# Design review of a minibinder against a plant peptidylprolyl isomerase

The target was a peptidylprolyl isomerase from Mesangiospermae.

Target sequence: MSDILFLEIVEGQGPAATKGDLVEINYVCRRTNGYFPVDQFNGESTPVILPLDENQIIKGLEEVLVGMRIGGKRRALIPPSVGYTNESLQPIPEEFGPRRSLLSHVNEPLIFEVQLLKLL

Starting binder sequence: MTKQEREMKLIKLMSQSIRQGKTPKEIAKFLVKKGFDPKRIKRYMRAMGFLPDEEEVSEEELLQ

Folding the sequences together gives this model.
Amino acid sequence: MSDILFLEIVEGQGPAATKGDLVEINYVCRRTNGYFPVDQFNGESTPVILPLDENQIIKGLEEVLVGMRIGGKRRALIPPSVGYTNESLQPIPEEFGPRRSLLSHVNEPLIFEVQLLKLL
Amino acid sequence: MTKQEREMKLIKLMSQSIRQGKTPKEIAKFLVKKGFDPKRIKRYMRAMGFLPDEEEVSEEELLQ
């Protein structure tokens, strides 16, 4: 059972995502602090394709995505111990501004809002 | 206990409390009784959307 705090916002339909799948998602990453804009870490609403593999994506996000069904949405609070424990873990925005903003906050818990779009 | 370990414990207990069906007020009361910082509890619950409306109490009121 996952120790990650998440909320099921929308329950999806069809088969559930499992470890080893390749998934397409929308995501938003934001800080818990109310003093900063919540969209600093936004993936810019461009879908990303992620392998459900803890060696390639942040472990906390893998745990949140496993069990999601297409169309589902979850909001998660991901502590740093299962977040960006090294710089190679995805998802990281490619654009310089959002990328730099995300990487400067990897030592605090972050909110991820994710929507599963496709099981590939 | 390190700061990181205490943070993880707070998040874990909050997650467990939600799975047990506790109300937001019950969760906050439980975590405060466990010694966690009320401001941090409030921040995490607000960020997740669990925060009761009475959390409009300002920091000024908390310092009175």

All structures and outcomes described here were predicted by computation, with each design judged at its interface, and none was measured.

## Step 1: M8A and L51A

Together, M8A and L51A made the modelled interaction stronger, and the variant became the running best. In binder helix 1, M8 had rested against target P79, whereas alanine only grazed target S81. Binder position 51, in a loop, had no lasting target contact in either form. The contacts did not explain the gain, and neither mutation could be credited alone.

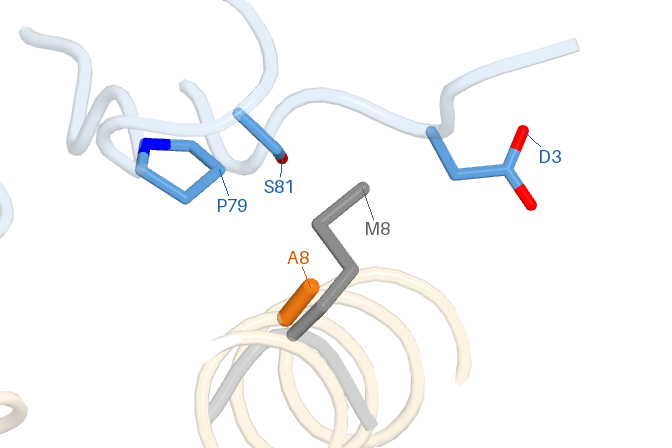
M8A near target D3, P79 and S81, with the old side chain gray, the new one orange and target residues blue. These views use one predicted model apiece and draw its polar contacts as dashes; the text counts only contacts that most of the models share.

## Step 2: M48D

M48D greatly weakened the modelled interaction and was dropped. From binder helix 3, M48 had nestled among target strand residues including L5, L7, L77 and I111, with a backbone hydrogen bond to target R75. The aspartate variant could not be placed reliably, probably because burying a short, charged side chain in this hydrophobic patch was costly.

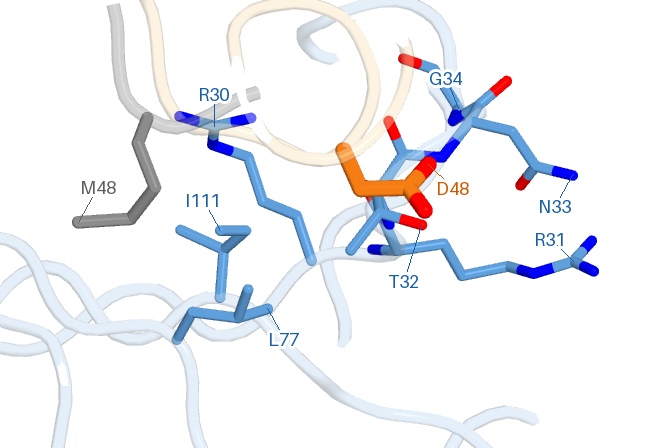
M48D laid onto the earlier design's pose, with target R30, T32, L77 and I111.

## Step 3: I11V and A47Y

With I11V and A47Y, the modelled interaction became much weaker, so neither was kept. Binder I11, in helix 1, had lain against target L5, L77, P79 and P109. Binder A47, in helix 3, had met target T32 and I111 and made a backbone hydrogen bond to target R30. No dependable arrangement emerged for the variant. Valine may have left a gap, or tyrosine may have crowded the interface, but their effects could not be separated.

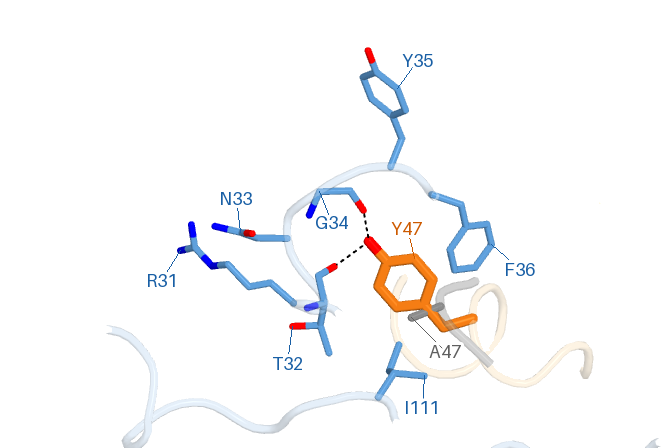
A47Y beside target R31 through F36 and I111.

## Step 4: Y44D

Y44D left the modelled interaction far weaker and was discarded. In binder helix 3, Y44 had covered target T32 and L77; with aspartate, the binder's placement became uncertain. The ring likely supplied a broad surface against the target leucine that a small carboxylate could not replace.

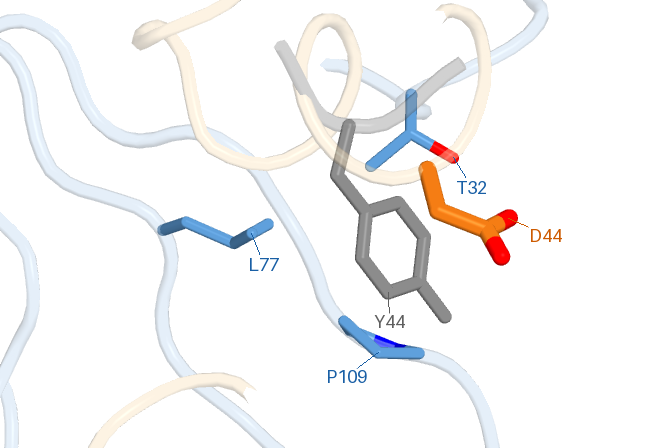
Y44D superimposed on the earlier design's pose, with target T32, L77 and P109.

## Step 5: K12R

K12R strengthened the modelled interaction and joined the running best. In binder helix 1, lysine had pressed against target D3, while arginine only brushed it, and binder I11 lost contact with target L5. Arginine retained a positive charge near the acidic residue, but these contacts gave no clear reason for the improvement.

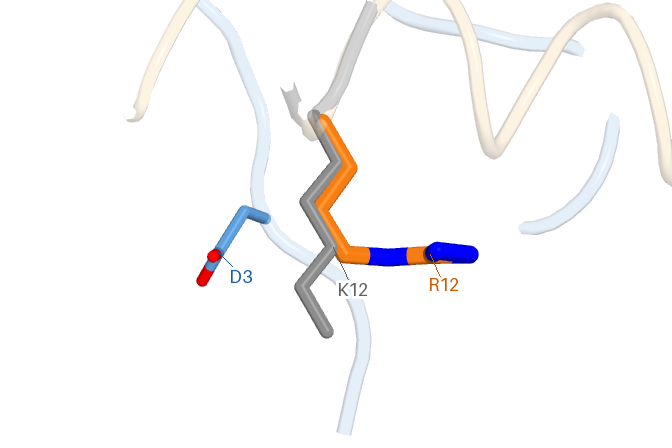
K12R next to target D3.

## Step 6: M48V

The modelled interaction weakened sharply with M48V, and methionine stayed. Valine preserved contact with target L5 and R75, including the backbone hydrogen bond, but no longer reached target L7, A76, L77 or I111. Binder F50 also came away from target L5. Hydrophobic character alone appeared insufficient without methionine's length.

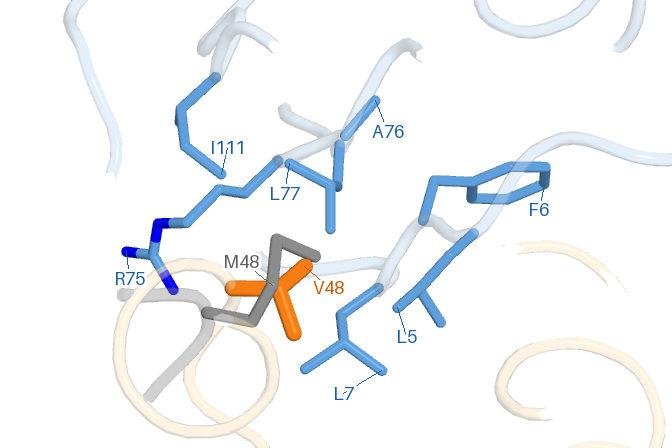
M48V among target L5, L7, R75, A76, L77 and I111.

## Step 7: M48I

M48I also gave a much weaker modelled interaction and was rejected. Isoleucine held most of methionine's contacts and the backbone hydrogen bond, but missed target I111, while binder I18 and F50 both lost target L5. This suggested that the patch suited a long, flexible chain better than one branched near the backbone.

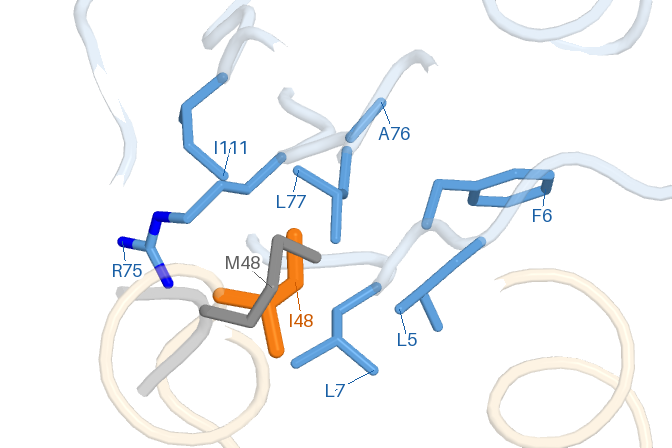
M48I among target L5, L7, R75, A76, L77 and I111.

## Step 8: A8N

After A8N the modelled interaction was weaker, so alanine remained. Both residues only skimmed target P79 and S81, but binder Q4 lost target P80 and binder F50 lost target L5. The larger, polar side chain may have nudged helix 1 without gaining a useful contact of its own.

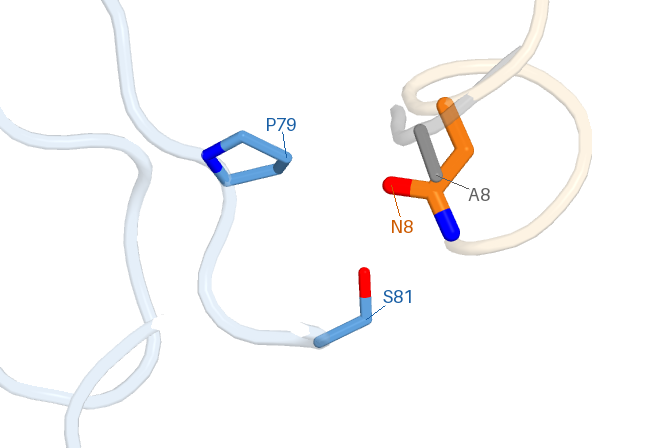
A8N facing target P79 and S81.

## Step 9: I11L

I11L weakened the modelled interaction and was not carried forward. Leucine still met target L77, P79 and P109, but gave up target I4. Binder I18 and F50 lost target L5, and binder R43 lost its hydrogen bond to target T32. Since the two side chains are the same size, the difference probably lay in how their shapes seated the binder.

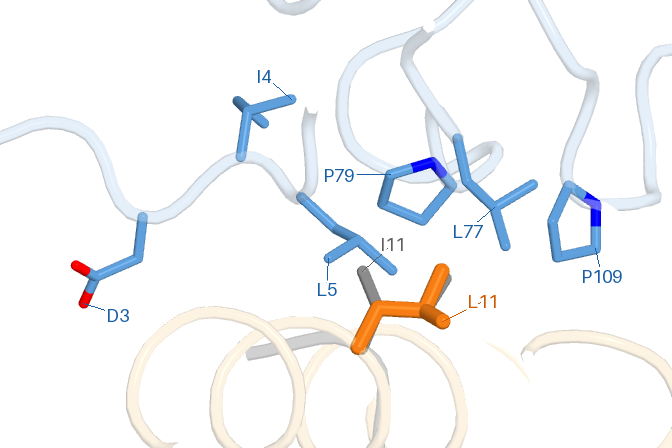
I11L with target I4, L5, L77, P79 and P109.

## Step 10: E7F and A8T

Combining E7F and A8T made the modelled interaction far weaker, leaving the running best unchanged. In binder helix 1, E7 had only grazed target P109, whereas phenylalanine lay against target L77, P79 and P109. Binder position 8 traded faint contact with target P79 and S81 for faint contact with target D3. Meanwhile, binder I11 gained target L5 but lost both prolines. The ring may have displaced I11, although threonine could also have contributed.

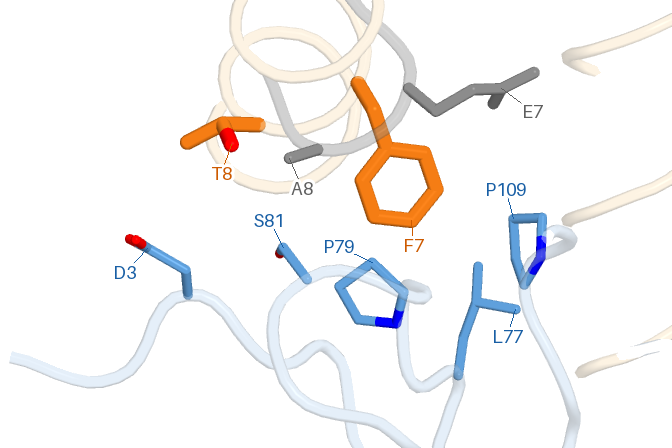
E7F and A8T with target D3, L77, P79, S81 and P109.

## Step 11: R19A

R19A left the modelled interaction about the same and was not adopted. Binder R19, in helix 1, had hydrogen-bonded to the backbone of target S2 in the starting design, but had no persistent target contact in the running best. Alanine had none either, consistent with there being little to lose.

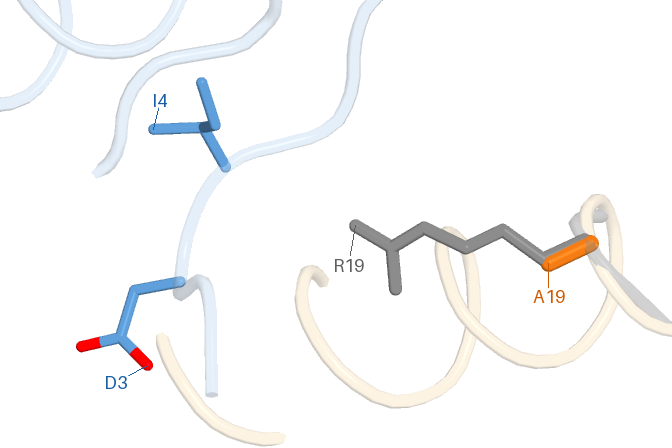
R19A near target D3 and I4.

## Step 12: R19Q

The modelled interaction was essentially unchanged by R19Q, and arginine stayed. Neither arginine nor glutamine engaged the target consistently. Together with the alanine result, this suggested that charge and length mattered little here.

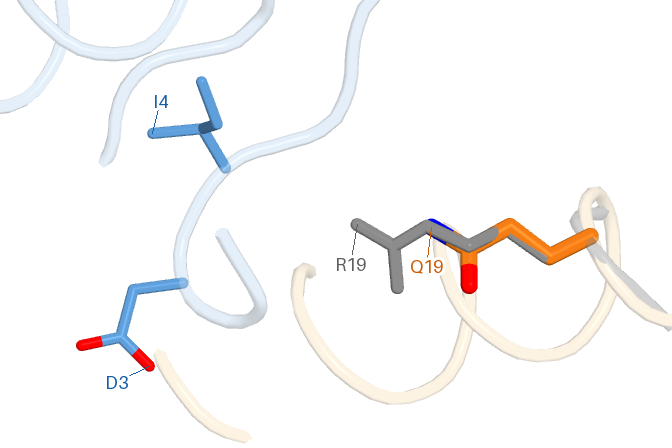
R19Q near target D3 and I4.

## Step 13: R43M

R43M produced a much weaker modelled interaction and was set aside. In binder helix 3, R43 had both leaned on target T32 and hydrogen-bonded to it. Methionine kept the packing but lost the bond, and a regained hydrogen bond from binder R19 to the backbone of target S2 did not compensate. Arginine's polar, charged tip therefore seemed important at this target loop.

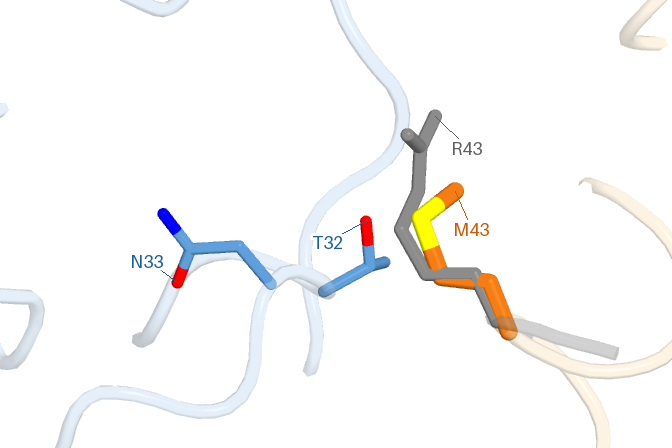
R43M beside target T32 and N33.

## Step 14: A47K

With A47K, the modelled interaction became far weaker, and alanine was retained. Binder A47 had sat against target T32 with a backbone hydrogen bond to target R30. Lysine lost both and met target I111 instead, while the hydrogen bond from binder R43 to target T32 disappeared. A long side chain probably kept helix 3 from approaching closely.

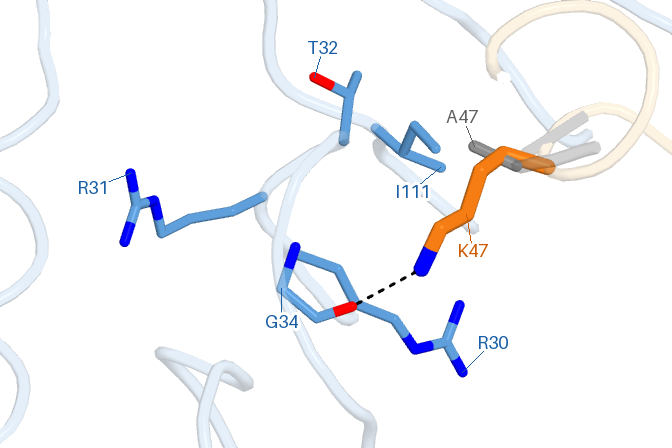
A47K with target R30, R31, T32, G34 and I111.

## Step 15: E7T

E7T made the modelled interaction stronger and entered the running best. Where glutamate had made only glancing contact with target P109, threonine settled against it. A compact, uncharged side chain with a methyl group plausibly suited the proline ring while leaving room for binder I11.

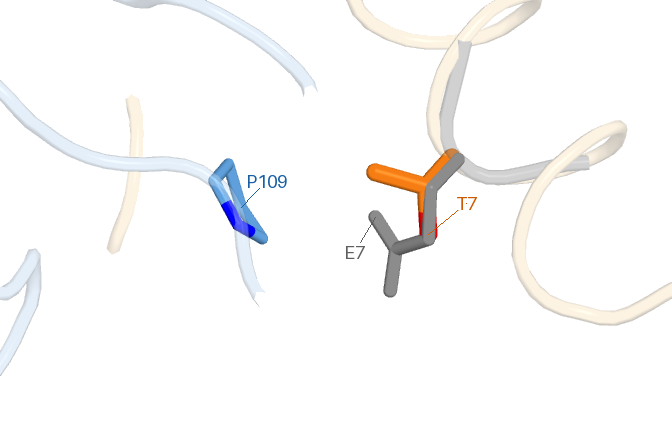
E7T next to target P109.

## Step 16: A51L and E59D

The pair A51L and E59D weakened the modelled interaction and was dropped. Neither binder loop position 51 nor position 59 in helix 4 held a lasting target contact, before or after. Elsewhere, binder M48 gained target F6 and binder I11 lost target I4. These shifts did not clearly explain the result, which could not be assigned to either mutation alone.

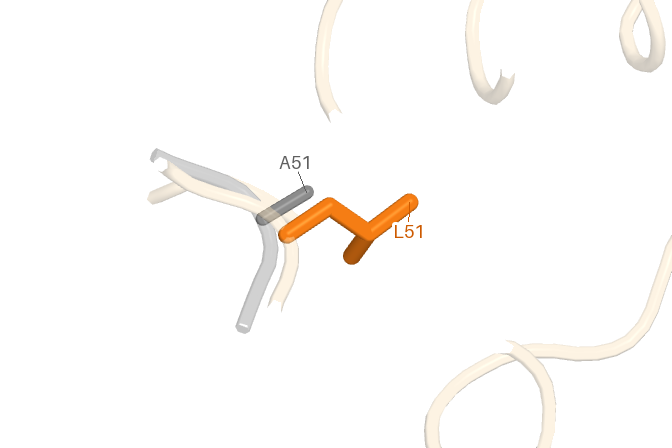
A51L, with no target residue close enough to be drawn.

## Step 17: F50V

F50V made no appreciable difference to the modelled interaction, so phenylalanine stayed. This binder loop residue exchanged packing against target L5 for a light touch on target L7. Its contact with L5 thus appeared dispensable, and losing it was probably not the main cost in steps 6 to 9.

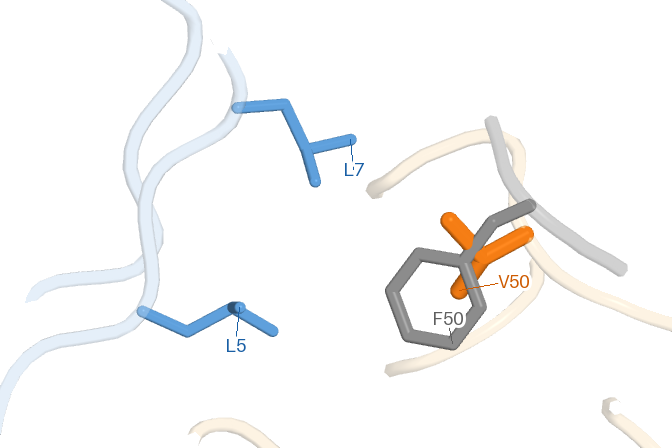
F50V near target L5 and L7.

## The design with E7T, M8A, K12R and L51A

The overall best design came from step 15 and carried E7T, M8A, K12R and L51A. Its modelled interaction was far stronger than the starting design's, and its interface was predicted with confidence.

Final binder sequence: MTKQERTAKLIRLMSQSIRQGKTPKEIAKFLVKKGFDPKRIKRYMRAMGFAPDEEEVSEEELLQ

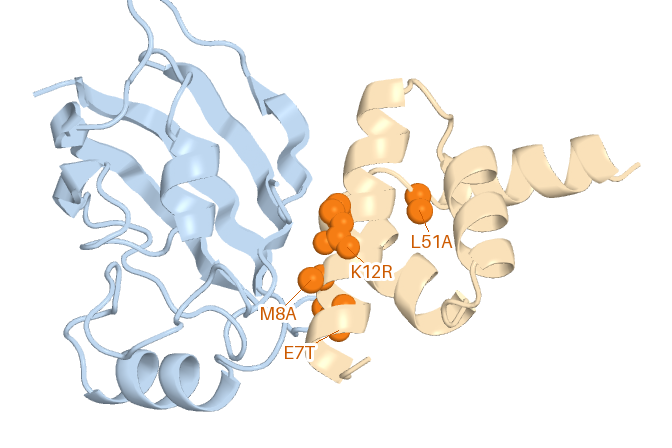
The whole final complex, with the target pale blue, the binder pale orange and side chains that differ from the start as orange spheres.

## What the predictions favored

The predictions favored a closely fitted hydrophobic core. Binder M48 spanned target L5, L7, L77 and I111, and aspartate, valine and isoleucine were all poor substitutes. Binder I11 covered target I4, L5, L77 and P79, where even leucine fared worse. The aromatic binder Y44 lay against target T32, L77 and P109 and was strongly preferred to aspartate.

Beside that core, the predictions favored a hydrogen-bonding arginine at binder position 43 for target T32, and a small alanine at binder position 47 for the backbone bond to target R30. Along binder helix 1, they preferred threonine at 7, alanine at 8 and arginine at 12, which formed a salt bridge with target D3 in the final model. Binder positions 19 and 50 tolerated the substitutions tried, while alanine at 51 was supported only by paired mutations. The binder changes to avoid were acidic residues at 44 or 48, branching near the backbone at 48, loss of the polar tip at 43, and bulk at 47 or, less certainly, at 7 and 8.